Mutational analysis of a nanobody designed against actinodefensin-associated protein B

The target was actinodefensin-associated protein B from Promicromonosporaceae, or possibly one domain of it: MALRYRLADQVTSTPTPDGGSVLIDVARDRVYALNPTAAALLCTLVEGPGGPIPDIVERIARQDDTQAATWTEHLRTTLLGGRLIQEAGA

The starting nanobody, numbered sequentially along its chain, was: QVQLVETGGGLVQAGGSLRLSCAASGSTFSIRVMGWFRQAPGKEREFVATINTISGSTYYADSVKGRFTISRDNGKNMVYLQMHSLKPEDTAIYYCAASRADFAFIPGDYDYWGQGTQVTVSS

Here is the predicted structure of the unmutated complex.
């Protein structure tokens, strides 16, 4: 498992006012909405270990450390399956 | 203005099976993700399964993997949770949930919720 991820080359990301983001996949002509939780978890995947931890992710981890890891892994597999992210250093 | 109605809950013996159904009505064009959560007495609402419109893929909590199957019909207004090999620890109120976002994982990610259906598994 890679330590860091990046948006796929054809995907761009734009923050939304509510704390989410919009991913645009120009190769597939699709637009995806990430709510604040998904956007924050994506940020942890991109930053990798030692990066800043968003407040929403910290709140989840304070309640249950394994829960934060589980949902991060769930997001990772979902975004990889949709080809929206890829391993950094391929 | 989406309403979600769960049906199919009830009492079943351990090892048995149930199928839950969730009917969505109203402005259903806006729904991008649907899923099931459950809440046992005194516990936090926990993720069970979700179906993702971006990849068409399904994801399951580890505790239900291999035993539960989420599916939906071609009309996109019905979601099912087929449960097999039920255990007493599966006893909970099961909630159908829907999100307008393309990615939804935790309860706070979902915009619409049903009122829940009780599943009770006796030993």
């Amino acid at each position: 498992m890679a330590l860091r991820y990046r948006l796929a080359d054809q995907v761009t990301s734009t923050p939304t006012p509510d704390g989410g983001s919009v991913l645009i996949d120009v190769a597939r002509d699709r637009v995806y909405a990430l709510n604040p939780t998904a956007a924050a978890l994506l940020c942890t995947l991109v930053e990798g270990p030692g990066g800043p931890i968003p407040d929403i992710v910290e709140r989840i981890a304070r309640q249950d450390d394994t829960q934060a890891a589980t949902w991060t892994e769930h997001l990772r597999t979902t975004l990889l399956g949709g080809r929206l992210i890829q391993e950094a250093g391929a | 203005q989406v309403q979600l109605v769960e049906t199919g809950g009830g009492l079943v013996q351990a090892g048995g099976s149930l199928r839950l159904s969730c009917a969505a009505s109203g402005s259903t064009f806006s729904i991008r993700v649907m899923g099931w959560f459950r809440q046992a007495p005194g516990k936090e609402r926990e993720f069970v399964a979700t179906i993702n419109t971006i990849s068409g893929s399904t994801y399951y909590a580890d505790s239900v993997k291999g035993r539960f199957t989420i599916s939906r019909d071609n009309g996109k207004n019905m979601v099912y949770l087929q449960m097999h090999s039920l255990k007493p620890e599966d006893t909970a109120i099961y909630y159908c949930a829907a999100s307008r976002a393309d990615f939804a994982f935790i309860p706070g990610d979902y915009d619409y919720w049903g009122q829940g259906t009780q599943v009770t598994v006796s030993s």

All structures and effects on binding reported here came from computation, not experiment.

The first design, D102G+D109G, removed two CDR3 side chains. Asp102 had lain against the target's Tyr32 and hydrogen-bonded to the Ala33 backbone, while Asp109 had bonded to the target's Asn35 and Thr37. The mutations yielded a binder predicted to grip the target far less firmly than the starting nanobody. No reliable binding mode emerged. Glycine offers no side-chain hydrogen bonds and loosens a loop, and either effect could have contributed.

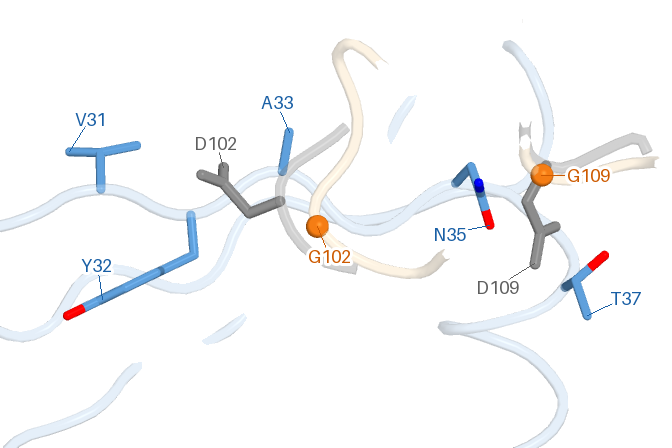
D102G+D109G overlaid on the earlier pose near target Tyr32, Ala33, Asn35 and Thr37, with old side chains gray, new ones orange and target residues blue. Only one of the repeated predictions is pictured each time, with dashes for its possible hydrogen bonds; some don't hold up in repeat predictions, and the text doesn't count them.

I106M+G108E also altered CDR3, where Ile106 had rested on the target's Ile60 and Trp71 and Gly108 had made no lasting contact. With these mutations, the predicted affinity rose, and both were carried forward. Met106 kept the hydrophobic contacts and also reached Thr37, while Glu108 formed a salt bridge with the target's Arg59. The binder's Tyr59 gained contact with Trp71, although Asp109 lost its packing against Thr37. Either the longer nonpolar side chain or the charge pair might have explained the gain.

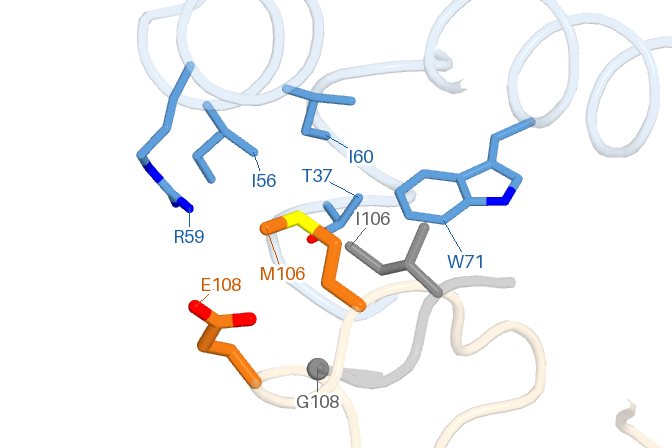
I106M+G108E with target Thr37, Arg59, Ile60 and Trp71.

F103W enlarged a CDR3 ring that had sat among the target's Leu34, Ala38, Leu75, Thr78 and Leu79. The variant's computed affinity was much higher than that of the best design so far, and it took that place. Trp103 gave up Ala38 but kept the other contacts, reached Tyr32 and hydrogen-bonded to Thr78, with its backbone bonding to Asn35. The indole probably filled this leucine-rich pocket more completely, while supplying a hydrogen-bond donor that phenylalanine lacks.

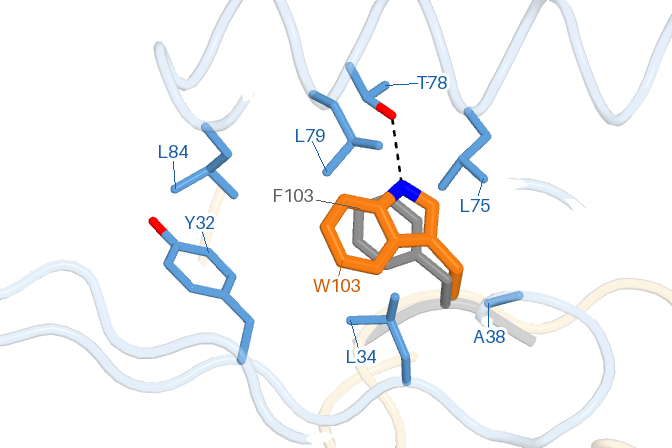
F103W with target Tyr32, Leu34, Leu75, Thr78 and Leu79.

In I54W+D102P, the CDR2 residue Ile54 had only grazed the target's Arg30, whereas Asp102 had paired backbone to backbone with Ala33 in a target strand. Our model estimated that the mutations greatly diminished binding, and it found no convincing pose. Proline has neither an amide hydrogen nor a carboxylate, so it probably could not reproduce the bonds to Ala33, although the bulky Trp54 may also have interfered.

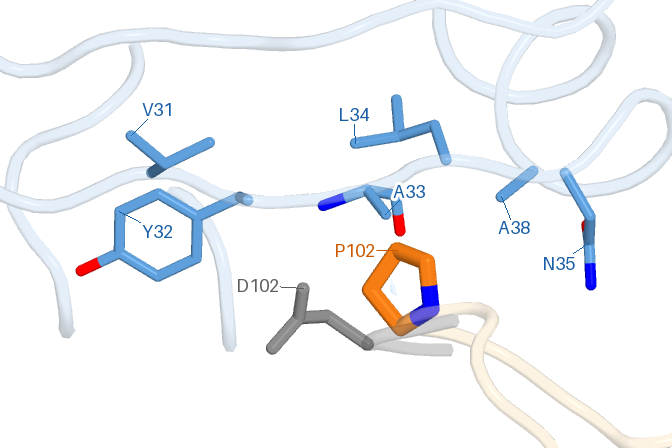
D102P overlaid on the earlier pose beside target Tyr32, Ala33 and Leu34.

Y59R+F105V replaced two aromatic residues. Tyr59 in CDR2 had leaned on the target's Trp71 and His74, and Phe105 in CDR3 had touched both of these as well as Thr37, Ala38 and Leu41. The variant showed sharply reduced binding in the prediction and could not be placed with confidence. Valine was plausibly too short to span the helical residues around Phe105, but the new charge at binder position 59 could have shared the responsibility.

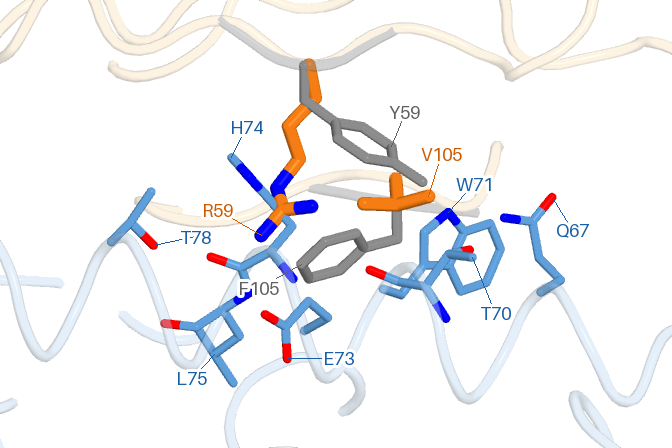
Y59R+F105V overlaid on the earlier pose near target Trp71, His74 and Leu75.

S57Q+D102F changed Ser57, a CDR2 residue in marginal contact with the target's His74 and Thr78, along with Asp102, the partner of Tyr32 and Ala33. Built from the best design so far, it was predicted to be much the weaker binder. Its placement was uncertain. Phenylalanine could in principle keep the backbone pairing, so the result suggested that the small polar side chain of Asp102 mattered too, unless Gln57 was the cause.

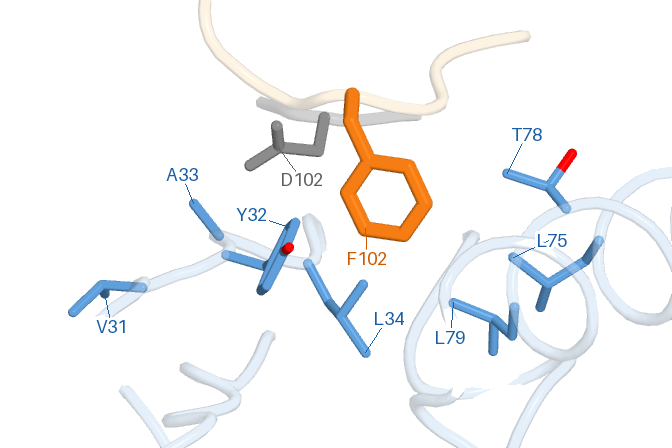
D102F with target Val31, Tyr32, Ala33 and Leu34.

S57N+D109T combined another mutation of the peripheral Ser57 with one of Asp109, which had touched the target's Asn35 and hydrogen-bonded to Thr37. It yielded a binder expected to hold the target far less firmly than the best design so far. No dependable complex was obtained. Threonine is polar but uncharged and branched, and may not have matched the carboxylate's bonding geometry; the effect of Asn57 could not be separated.

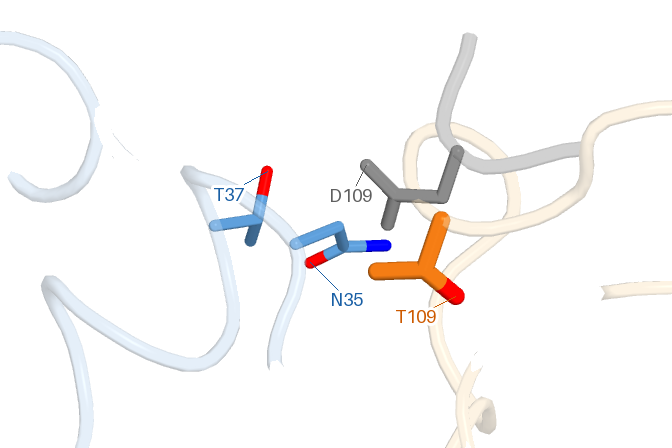
D109T with target Asn35 and Thr37.

Y59I+W103R removed the binder's Tyr59 ring from the target's Trp71 and His74, and its Trp103 ring from the pocket lined by Leu34, Leu75 and Leu79. With this pair, the modelled affinity fell steeply, and no trustworthy pose remained. Burying arginine's charge among leucines would be costly, which made Arg103 the likelier cause, though Ile59 was not tested alone.

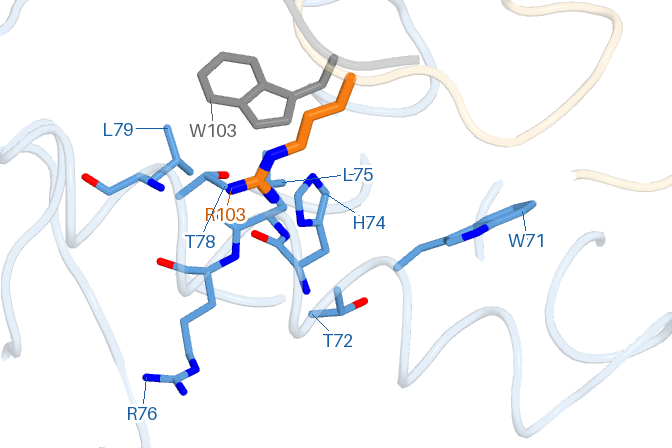
Y59I+W103R overlaid on the earlier pose, showing W103R near target Leu75, Thr78 and Leu79.

Y59T+M106P shortened two side chains. The binder's Tyr59 had contacted the target's Trp71 and His74, and Met106 had contacted Thr37, Ile56, Ile60 and Trp71. Judging by the model, the variant's affinity was far higher than that of the best design so far, and both mutations were retained. Thr59 hydrogen-bonded to His74 and no longer touched Trp71, while the framework residue Phe47 now met Trp71 and Gln67. Pro106 kept all of methionine's partners except Ile56, and Asp109 gained a hydrogen bond to Asn35. The smaller threonine may have let the framework approach, and proline may have stiffened CDR3 in a suitable shape, but their contributions were not isolated.

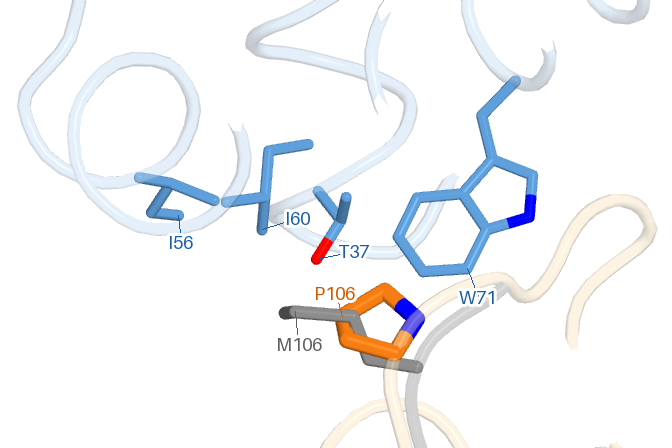
M106P with target Thr37, Ile56, Ile60 and Trp71.

R32P+S57V concerned the rim of the interface, where the binder's Arg32 in CDR1 had brushed the target's Val31, and Ser57 had brushed His74 and Thr78. Our model estimated that these mutations diminished binding. Pro32 had no stable contact, Val57 remained marginal, and the Glu108 salt bridge to the target's Arg59, absent from the best design so far, reappeared. These contacts did not readily explain the decline; proline may have disturbed CDR1.

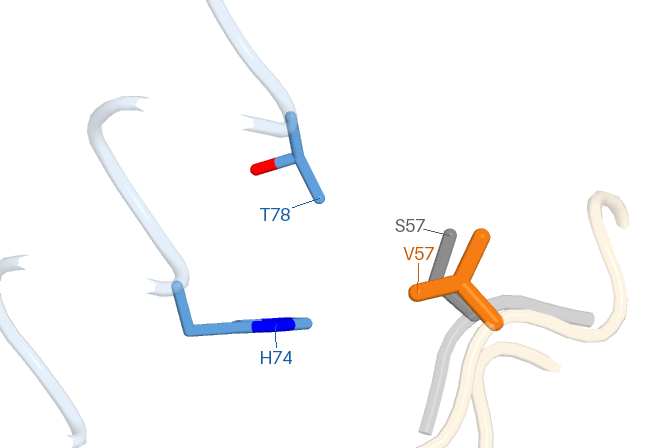
S57V with target His74 and Thr78.

A104L+P106Q altered the residues flanking Phe105. Ala104 had scarcely reached the target's Asn35, and Pro106 had rested on Thr37, Ile60 and Trp71. The variant showed greatly reduced predicted binding, with no well-defined pose. Leucine might have crowded the loop, or glutamine might have been too polar for a patch that had accepted isoleucine, methionine and proline.

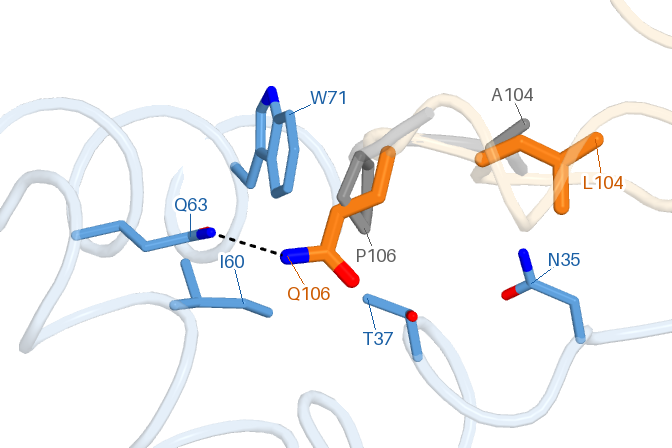
A104L+P106Q with target Asn35, Thr37, Ile60 and Trp71.

F105N changed only Phe105, whose ring had lain among the target's Thr37, Ala38, Leu41, Trp71 and His74. Derived from the best design so far, this variant was by far the weaker binder in the computation, and it lacked a credible pose. Here the loss could be assigned to one position. Together with the earlier valine design, it suggested that this largely nonpolar site needed a large hydrophobic side chain.

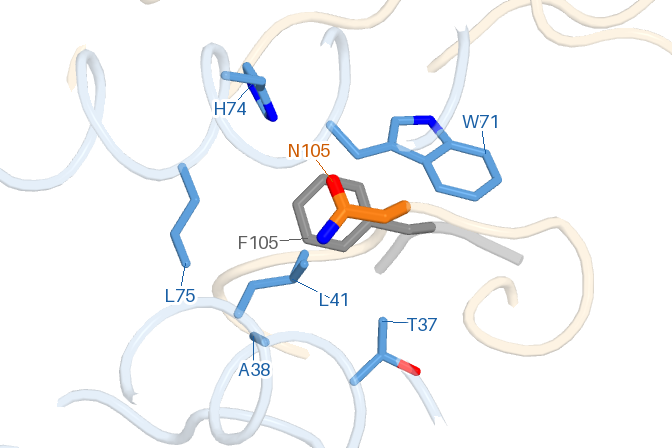
F105N with target Ala38, Leu41, Trp71 and His74.

T58Y+D109Y introduced tyrosines at Thr58 in CDR2, which had lightly touched the target's His74, and at Asp109, which had hydrogen-bonded to Asn35 and Thr37. The result was a binder predicted to grip much less firmly than the best design so far. Tyr58 remained marginal, Tyr109 made no persistent contact, and Thr59 lost its bond to His74. The Trp103 backbone now paired with those of Ala33 and Asn35, and Ala101 touched Ala33. This rearrangement apparently did not compensate for the lost polar contacts.

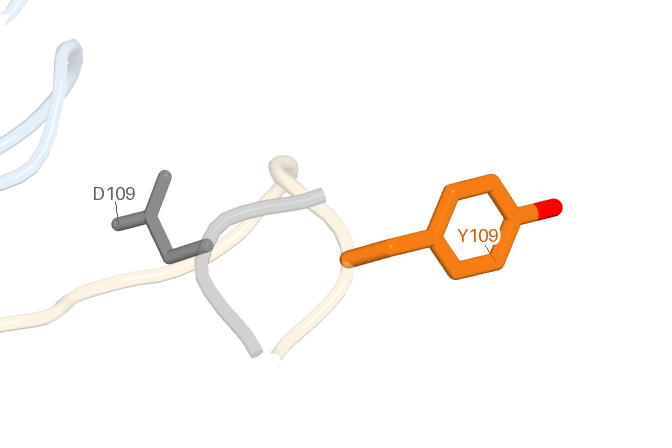
D109Y with the old binder overlaid on the new pose and no target residue near enough to draw.

D102P+P106V put proline in place of Asp102, which had bonded to the target's Ala33, and valine in place of Pro106, which had touched Thr37, Ile60 and Trp71. With these mutations, the expected affinity dropped greatly, and the binding mode was unresolved. Since valine resembles the isoleucine tolerated earlier at position 106, disruption of the strand pairing by Pro102 seemed the more probable explanation.

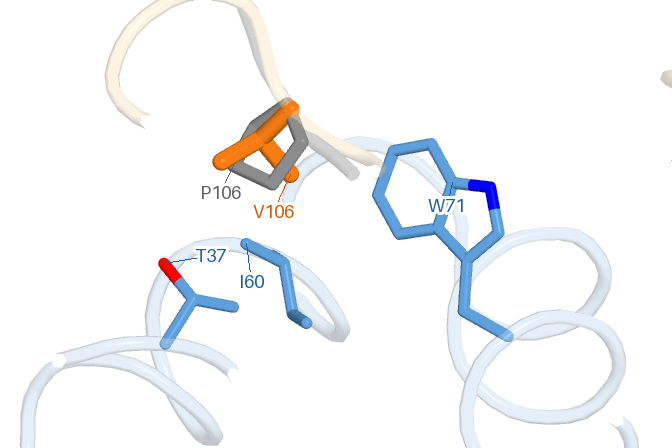
P106V overlaid on the earlier pose with target Thr37, Ile60 and Trp71.

A101L enlarged a single CDR3 residue, Ala101, which had sat against the target's Asn35. The variant's modelled affinity was far lower than that of the best design so far. Leu101 still touched Asn35, but the neighboring Asp102 lost its contact with Tyr32 and its hydrogen bonds to Ala33. The added bulk presumably pushed the loop off the target strand, so that a mutation could keep its own contact while costing a neighbor's.

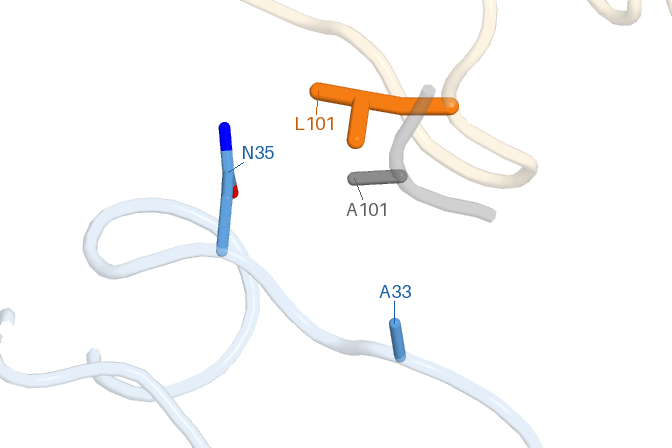
A101L with target Ala33 and Asn35.

T59Y+P106D restored tyrosine in place of the binder's Thr59, which had hydrogen-bonded to the target's His74, and put an acid in place of Pro106, which had contacted Thr37, Ile60 and Trp71. Our model estimated that this strongly diminished binding. Tyr59 lay against Thr70, Trp71 and His74 without the hydrogen bond, and Phe47 lost both its partners, consistent with the larger ring holding the framework away. Asp106 kept Trp71 and formed a salt bridge with the target's Arg59, but it left Ile60 and Thr37, and Phe105 also lost Thr37. The charge pair seemingly could not replace the nonpolar packing.

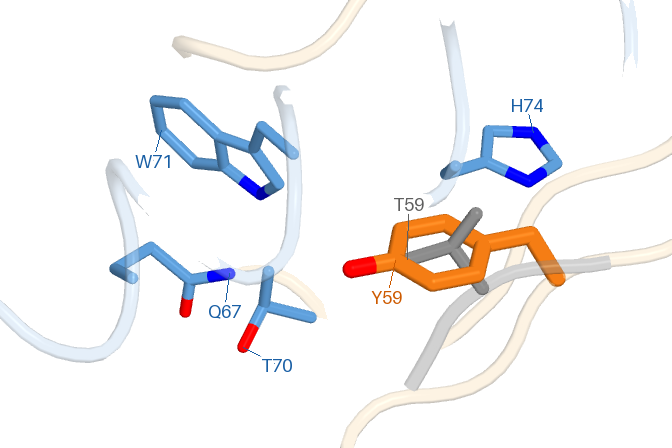
T59Y with target Gln67, Thr70, Trp71 and His74.

S57Y+D109K mutated Ser57, at the edge of the target's His74 and Thr78, and Asp109, the hydrogen-bonding partner of Asn35 and Thr37. The variant showed much poorer computed binding and no reliable orientation on the target. Lysine is long and positive and cannot accept hydrogen bonds as aspartate does, which probably mattered, although crowding by Tyr57 could not be excluded.

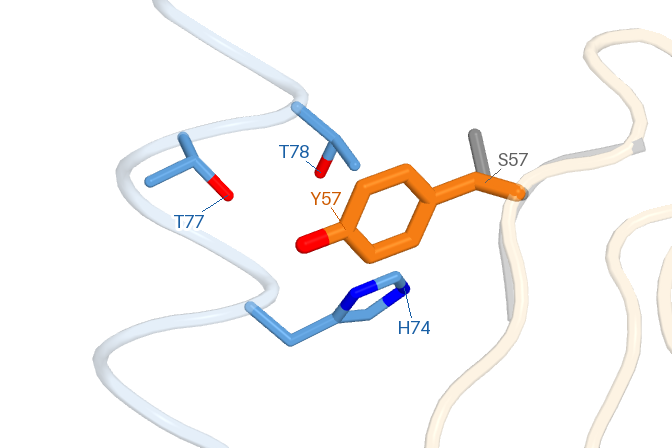
S57Y overlaid on the earlier pose with target His74, Thr77 and Thr78.

The best design overall carried Y59T+F103W+I106P+G108E. It had a confidently modelled interface and was predicted to bind far more strongly than the starting nanobody.

Its sequence was: QVQLVETGGGLVQAGGSLRLSCAASGSTFSIRVMGWFRQAPGKEREFVATINTISGSTTYADSVKGRFTISRDNGKNMVYLQMHSLKPEDTAIYYCAASRADWAFPPEDYDYWGQGTQVTVSS

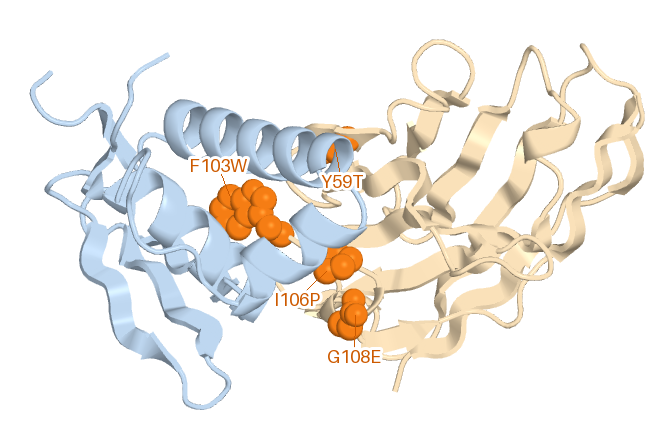
The final complex, with the target pale blue, the binder pale orange and side chains that differ from the start shown as orange spheres.

The predictions favored an interface carried mainly by CDR3, with two aromatic anchors: tryptophan at binder position 103, among the target's leucines and bonded to Thr78, and phenylalanine at 105, between Ala38, Leu41, Trp71 and His74. Around these they favored a small residue at 101, aspartate at 102 against the Ala33 backbone, a nonpolar residue such as proline at 106 over Ile60 and Trp71, and aspartate at 109 facing Asn35 and Thr37. Outside CDR3, threonine at 59, introduced together with Pro106, bonded to His74 while the framework's Phe47 reached Trp71. Glu108 was retained, but its salt bridge did not persist in the final model.

The predictions argued against bulk at 101, small or charged replacements for the aromatic anchors, and polar residues at 106. Every design that replaced Asp102 or Asp109 fared far worse, although each carried a second mutation, and no design that altered the rim positions 32, 54, 57, 58 or 104 brought a predicted gain.